# Editing a nanobody against a Flavobacteriales glutaredoxin domain-containing protein

The target is a glutaredoxin domain-containing protein from Flavobacteriales.

Target sequence: MKYELYVGENCHDCKKVCRTIVEMRLDIPVKNIDKGEIPPIDLFIFPALITTDGDLKAYGMDIVHFLKDQRNKAPRLSIFHRLMNFVREHC

Starting nanobody, numbered sequentially like the target: QVQLQESGGGLVQPGGSLRLSCAASGDLSTFDYMGWYRQSPGKQRELVATIGSDGGAYHVYSVKGRFTISRENAKNAWYLQMNSLKPEDTGVYYCHAREKRTKQSWGQGTQVTVSS

Backbone model:
Amino acid sequence: MKYELYVGENCHDCKKVCRTIVEMRLDIPVKNIDKGEIPPIDLFIFPALITTDGDLKAYGMDIVHFLKDQRNKAPRLSIFHRLMNFVREHC
Amino acid sequence: QVQLQESGGGLVQPGGSLRLSCAASGDLSTFDYMGWYRQSPGKQRELVATIGSDGGAYHVYSVKGRFTISRENAKNAWYLQMNSLKPEDTGVYYCHAREKRTKQSWGQGTQVTVSS
């Protein structure tokens, strides 16, 4: 299952969710609607987590709970922290 | 101008049920989402559930399976059915309507208290 995170500018919860994604070492692209990214479905609350097929999974800080729940159901691979800086810069 | 008024709050024992109603006046034709938020003592207002104009509903994790949002377009109303209430559900519940990212309107809030 592949996810995408949609964010906006000046969005406190977006920054919190981005930090969580980095801390959990998840490979989730971050797309910013205020920088011209167009979601495949209508999104009204940010941040928003969707599948690449356009299925909404969660809004806001509820994304953290959703991601932690998915982690408990699947094997976890450890990934070293050096990628964290690149993801942080895009959030 | 859109005005929203909540009703149906009250005091209920743990495990009980309440049904909140939001009545809207004014022109909702451009509003894409309706919803419910709540604010517990000492915390920020948080999303509980939303429903889109197409009837698609979203419930946050803490209430999924216990709360159900619904909409009655003919009455310009939406509802929150709250079952299996817990003390942590205590708070002021606000109905909410929004037009994408530009306009939004809030009700004044209705108190829900879950206590034995």

All structures and binding changes here are computed predictions, not measurements.

## Trial 1: D32E, Y58F, R101M

Problem. The starting binder takes D32E in CDR1, Y58F in CDR2 and R101M in CDR3. How does it fare?

Solution. Predicted binding is reduced. Neither design settles into a reliable pose, so contacts cannot explain the difference. The starting design remains the incumbent, the best so far.

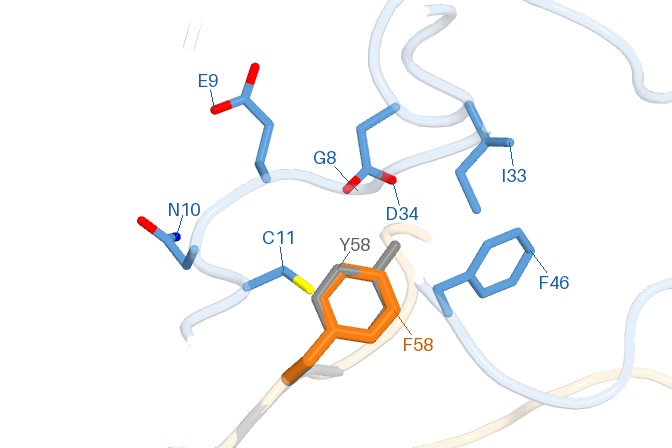
Y58F near target I33, D34 and F46, with the old binder laid onto the new pose (old side chain gray, new orange, target blue). The close-ups each come from a single predicted structure, whose polar contacts are dashed; a bond that most other predictions lack is treated as absent in the text.

## Trial 2: L28I, Y33L, G56K, R98Q

Problem. What follows from L28I and Y33L in CDR1, G56K in CDR2 and R98Q in CDR3?

Solution. Predicted binding is improved, and all four edits enter the new incumbent. A credible pose appears, with binder L33 resting on target F44 and I45, a hydrophobic patch that plausibly suits leucine. Binder K56 grazes target D55, binder Q98 grazes target F44, and binder I28 makes no lasting contact. No single edit can claim the gain.

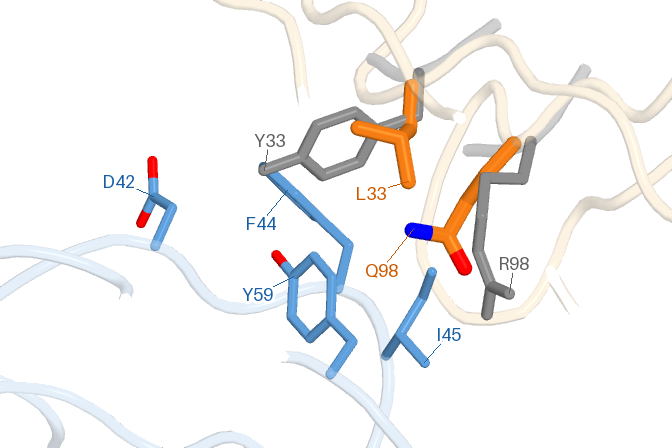
Y33L and R98Q with target D42, F44, I45 and Y59.

## Trial 3: D32F, L33G, Y58A, R101Y

Problem. How does the incumbent respond to D32F, L33G, Y58A and R101Y, spread over all three loops?

Solution. Predicted binding is greatly reduced, and the pose becomes uncertain. In the incumbent, binder Y58 lies against target A58 and Y59 and hydrogen-bonds to target D62 and the Y59 backbone. Alanine has neither its ring nor its hydroxyl, while glycine removes the leucine from target F44 and I45. Either loss could matter, as could replacing binder D32 and R101.

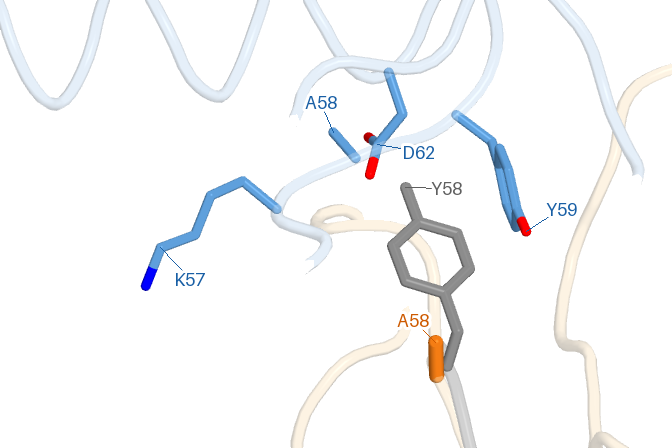
Y58A laid onto the earlier pose, beside target A58, Y59 and D62.

## Trial 4: L33V, K56M, Y58W

Problem. L33V shortens a CDR1 side chain, while K56M and Y58W alter CDR2. What is the effect?

Solution. The predicted effect is strongly negative, with no dependable pose. Valine may fall short of target F44 and I45, methionine removes the positive charge near target D55, and tryptophan is bulkier than tyrosine and lacks its hydroxyl. The trial cannot separate these possibilities.

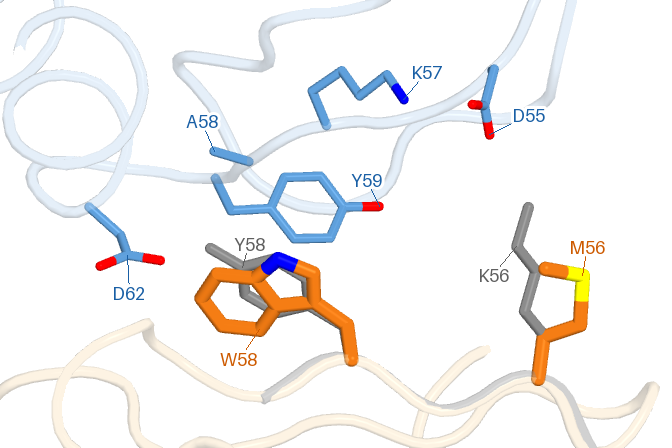
Y58W and K56M laid onto the earlier pose, near target D55, Y59 and D62.

## Trial 5: L33R, T50V, K56Q, R101L

Problem. How do L33R in CDR1, T50V and K56Q in CDR2, and R101L in CDR3 compare with the incumbent?

Solution. The variant is far inferior by the score and has no settled pose, despite keeping binder Y58. One suspect is arginine's charge where leucine met hydrophobic target F44 and I45. The other edits disturb lighter contacts: binder T50 with target I45 and Y59, binder K56 with target D55, and binder R101 with target I33, D34 and F46.

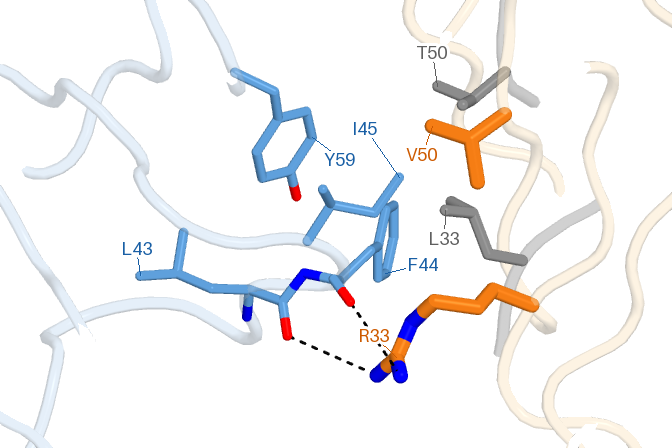
L33R and T50V with target L43, F44, I45 and Y59.

## Trial 6: Y58N

Problem. Y58N alone puts a small polar side chain in CDR2. What happens?

Solution. Predicted binding is sharply reduced, and this edit is enough to unsettle the pose. Asparagine can form hydrogen bonds, but is probably too short to reproduce tyrosine's bonds to the target or cover target A58 and Y59.

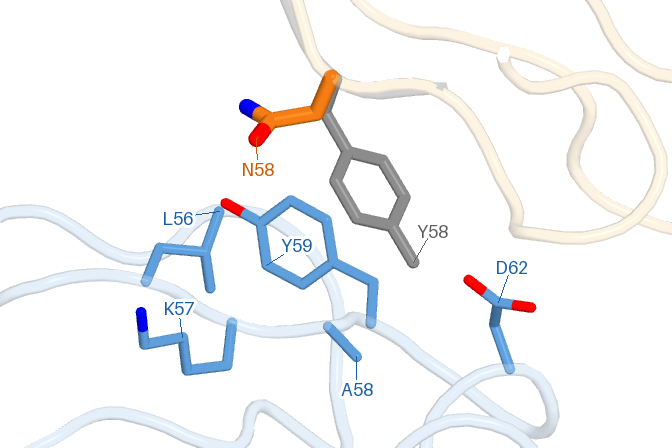
Y58N laid onto the earlier pose, beside target A58, Y59 and D62.

## Trial 7: Y58E, H59N, R101Y

Problem. What results from Y58E and H59N in CDR2, with R101Y in CDR3?

Solution. The predicted effect is heavily negative, and no reliable pose remains. Glutamate may be repelled by target D62, to which the tyrosine was hydrogen-bonded. Binder H59 only brushed that aspartate, and binder R101 was also peripheral, but their edits cannot be cleared.

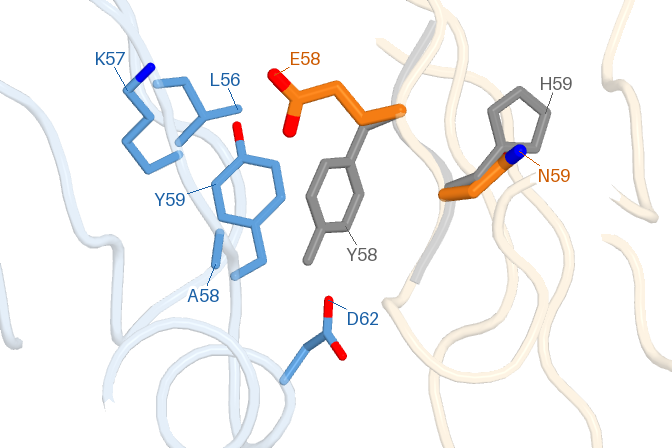
Y58E and H59N laid onto the earlier pose, near target Y59 and D62.

## Trial 8: D32L, L33P, T50N, Y58T

Problem. CDR1 receives D32L and L33P, and CDR2 receives T50N and Y58T. How does the variant compare?

Solution. It is much inferior by the score, and its placement is uncertain. Proline could distort the loop where binder D32 and L33 meet target F44. Threonine keeps a hydroxyl at binder position 58, but on a far shorter side chain. Blame stays shared among the four edits.

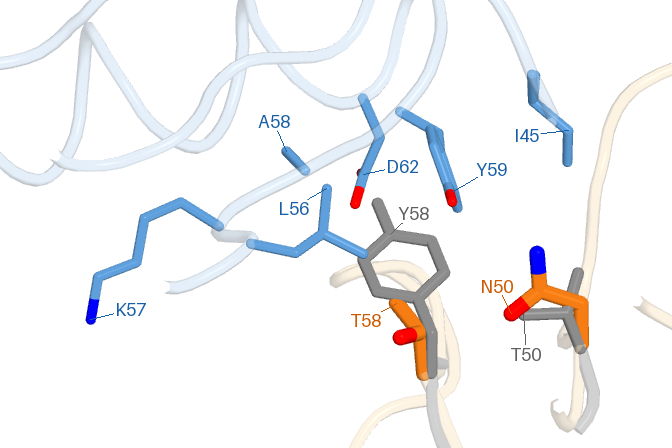
Y58T and T50N laid onto the earlier pose, near target I45, Y59 and D62.

## Trial 9: R101K

Problem. R101K exchanges one positive side chain for another in CDR3. Does the prediction move?

Solution. Predicted binding is essentially unchanged, so the incumbent keeps arginine. Where arginine skimmed target I33, D34 and F46, lysine rests on target F44, as binder Q98 now does too. The added packing brings no clear benefit.

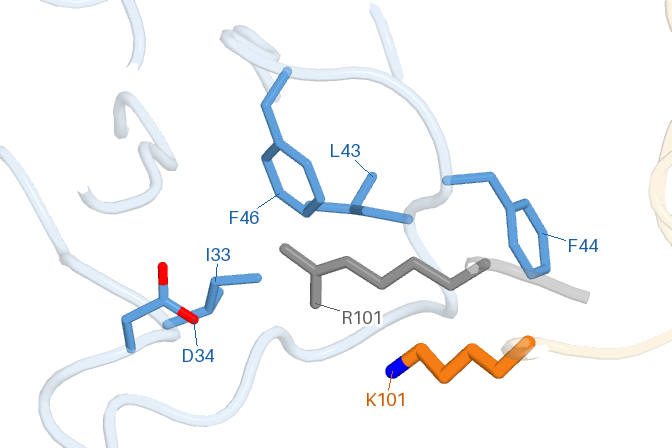
R101K with target I33, D34, F44 and F46.

## Trial 10: Y58V

Problem. What does Y58V, a small hydrophobic replacement in CDR2, do on its own?

Solution. Predicted binding is greatly reduced, with no trustworthy pose. Valine cannot make the side-chain hydrogen bonds to target D62 and the Y59 backbone, and offers less packing surface. Hydrophobicity alone appears insufficient here.

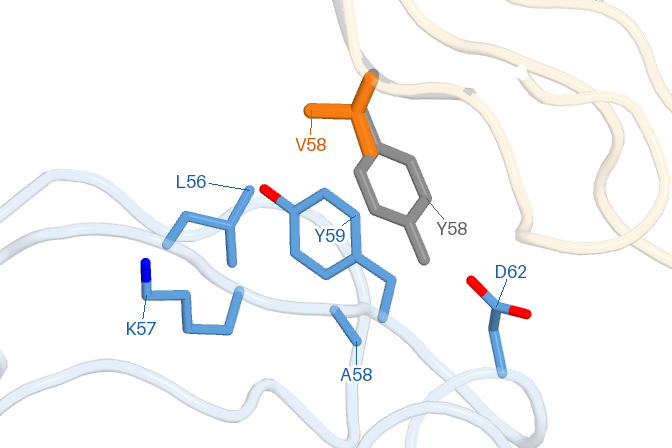
Y58V laid onto the earlier pose, beside target A58, Y59 and D62.

## Trial 11: D32L, Y58V, H59Y, R101L

Problem. Y58V now comes with neighbouring H59Y, D32L in CDR1 and R101L in CDR3. What is the outcome?

Solution. Again the predicted effect is strongly negative and the pose unresolved. Y58V does this alone, so little can be learned about its companions. Neither a tyrosine one position along nor leucines replacing binder residues near target F44 and F46 compensate.

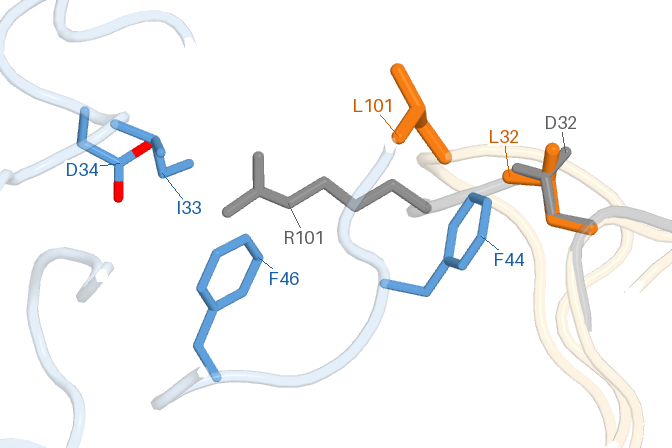
R101L and D32L laid onto the earlier pose, near target I33, D34, F44 and F46.

## Trial 12: D32K

Problem. D32K reverses a charge in CDR1. How does the binder fare?

Solution. Predicted binding is improved, and this becomes the incumbent. Like the aspartate, lysine lies against target F44, but it also forms a salt bridge with target D42. Complementing that negative charge probably explains the gain. In this pose, binder R101 also pairs with target D42, and both it and binder Q98 rest on target F44.

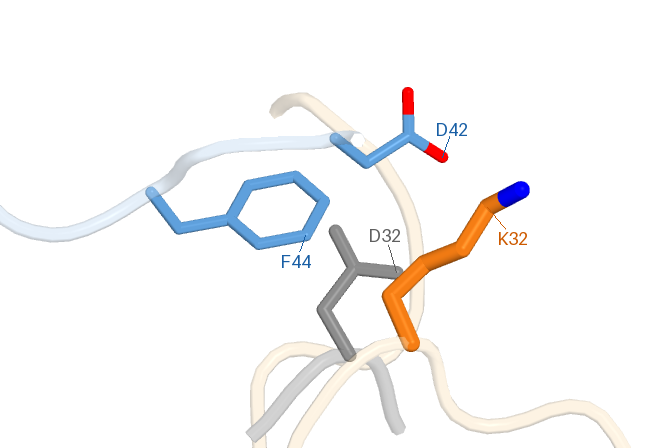
D32K with target D42 and F44.

## Trial 13: K32G, T50Q, Y58R, R101E

Problem. What comes of K32G in CDR1, T50Q and Y58R in CDR2, and R101E in CDR3?

Solution. The variant is far inferior by the score and lacks a convincing pose. Both binder partners of target D42 are gone, one replaced by a potentially repulsive acid. Binder Y58, which now also packs against target L56, is lost as well. The damage may have several sources.

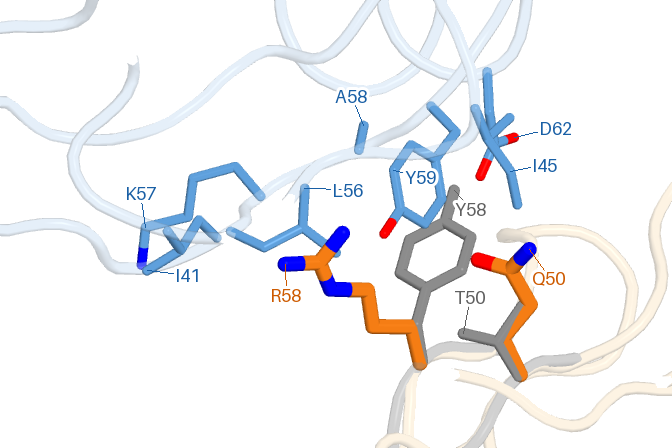
Y58R and T50Q laid onto the earlier pose, near target I45, Y59 and D62.

## Trial 14: K32N, S53K, K100G, Q104P

Problem. How does the incumbent take K32N in CDR1, S53K in CDR2, and K100G and Q104P in CDR3?

Solution. Predicted binding is greatly reduced, although a pose persists. Binder N32 keeps contact with target F44 but has no salt bridge to target D42. Binder Q98 loses its packing on target F44, which binder G100 only skims. Binder positions 53 and 104 stay off the target. The lost charge pair is a plausible cause, though glycine and proline could also reshape CDR3.

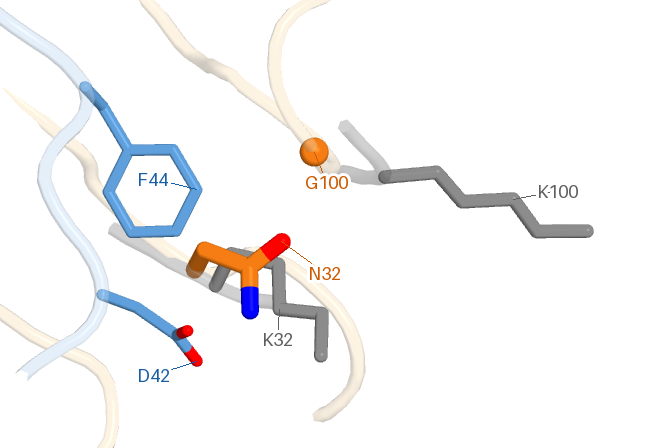
K32N and K100G with target D42 and F44.

## Trial 15: M34L, G52S, K100T

Problem. Each loop takes one edit: M34L, G52S and K100T. What is the effect?

Solution. The predicted effect is positive, and all three carry forward into the incumbent. The contacts offer little explanation: none of the old side chains steadily engaged the target, and of the new ones only binder T100 brushes it, at target F44. An indirect effect on loop shape is possible.

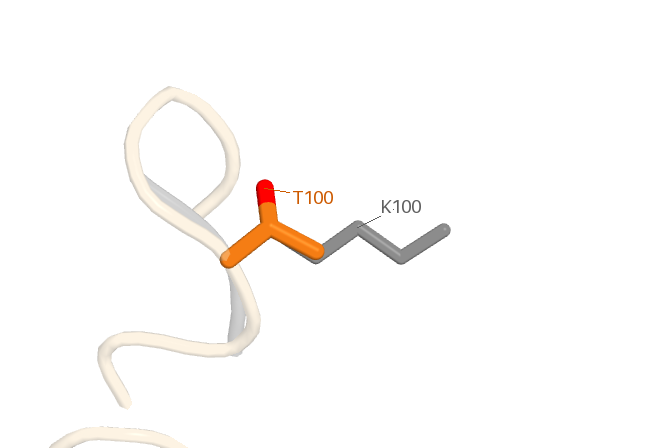
K100T, with no target residue close enough to be drawn.

## Trial 16: K32V, K56A, Y58D, Q98L

Problem. What follows from K32V in CDR1, K56A and Y58D in CDR2, and Q98L in CDR3?

Solution. Predicted binding is severely reduced, leaving no clear pose. The incumbent's K32 and K56 form salt bridges with target D42 and D55 respectively, which valine and alanine cannot do. Aspartate replaces tyrosine beside acidic target D62, and binder Q98 is exchanged at target F44. Any of these could contribute.

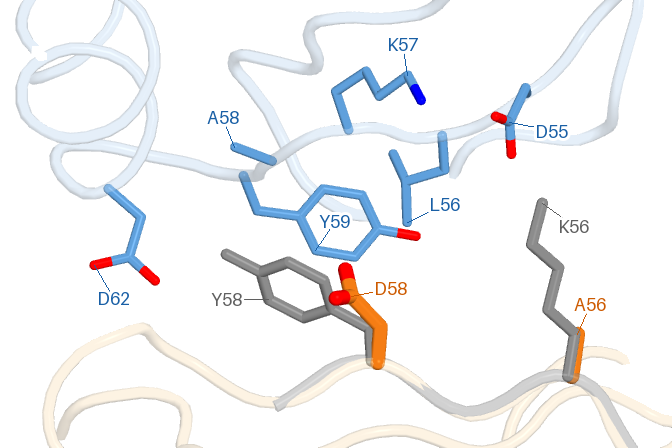
Y58D and K56A laid onto the earlier pose, near target D55, Y59 and D62.

## Trial 17: L33Y

Problem. L33Y restores the starting residue in CDR1. How does it compare?

Solution. It is far inferior by the score. Tyrosine keeps leucine's packing on target F44 and adds a hydrogen bond to the target D42 backbone, while binder R101 gains contact with target F44. These contacts do not explain the drop, though the larger ring may fit awkwardly. The result suggests that Y33L contributed in trial 2.

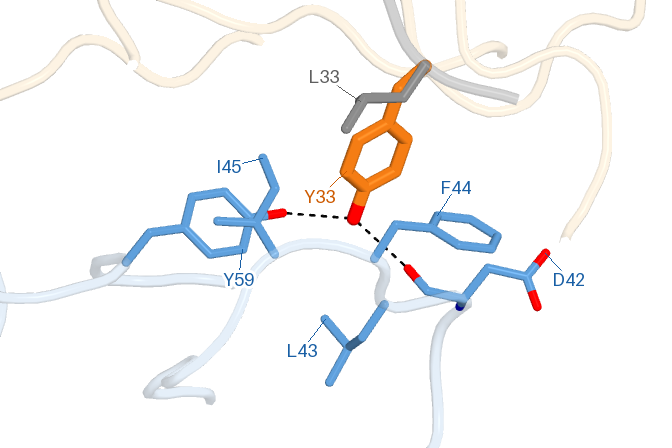
L33Y with target D42, F44, I45 and Y59.

## Trial 18: Y58F

Problem. Y58F removes just a hydroxyl from CDR2. What happens?

Solution. The predicted effect is strongly negative. The ring still lies against target A58 and Y59, but the hydrogen bonds to target D62 and the Y59 backbone disappear, along with packing on target L56. The hydroxyl therefore seems central to tyrosine's role.

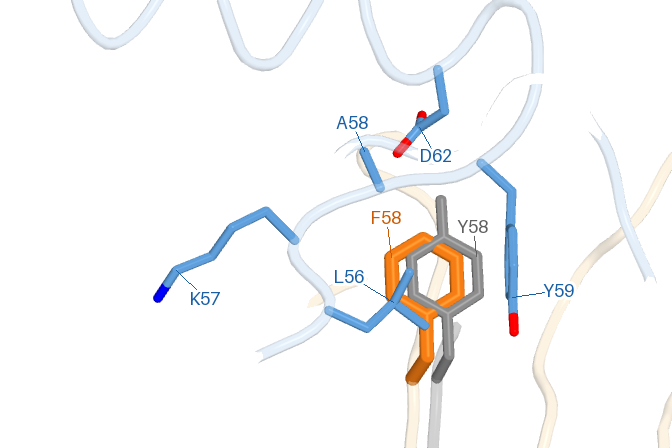
Y58F with target L56, A58, Y59 and D62.

## The resulting design

The best design is the incumbent from trial 15, carrying L28I, D32K, Y33L, M34L, G52S, G56K, R98Q and K100T. Its predicted binding is greatly improved over the start, and its interface is confidently modelled.

Final sequence: QVQLQESGGGLVQPGGSLRLSCAASGDISTFKLLGWYRQSPGKQRELVATISSDGKAYHVYSVKGRFTISRENAKNAWYLQMNSLKPEDTGVYYCHAQETRTKQSWGQGTQVTVSS

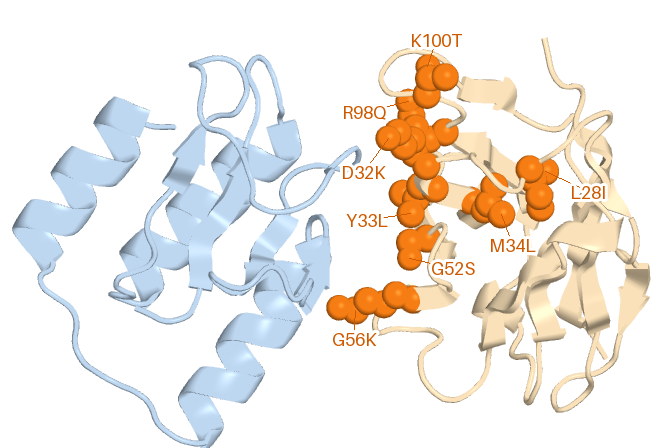
The final complex, with the target pale blue, the binder pale orange and side chains that differ from the start as orange spheres.

## What this target wants

The predictions favor tyrosine at binder position 58, with its ring against target L56, A58 and Y59 and hydrogen bonds to target D62 and the Y59 backbone. Around target F44, they favor leucine at binder position 33, accompanied by binder K32 and Q98.

They also favor positive side chains facing the target's aspartates. The evidence is clearest for binder K32 at target D42. Binder R101 shares that partner, although lysine served about equally in an earlier design, and binder K56 pairs with target D55 but is never tested alone.

Two unedited framework residues complete the interface. Binder L47 rests on target I45 and Y59, while binder Y61 lies against target H65 and hydrogen-bonds through its backbone to target D62.

The predictions argue against replacing binder Y58, even with phenylalanine, and against tyrosine at binder position 33 or aspartate at 32. They give no reason to favor a contact for its own sake, since extra contacts accompany both an unchanged result and a much poorer one.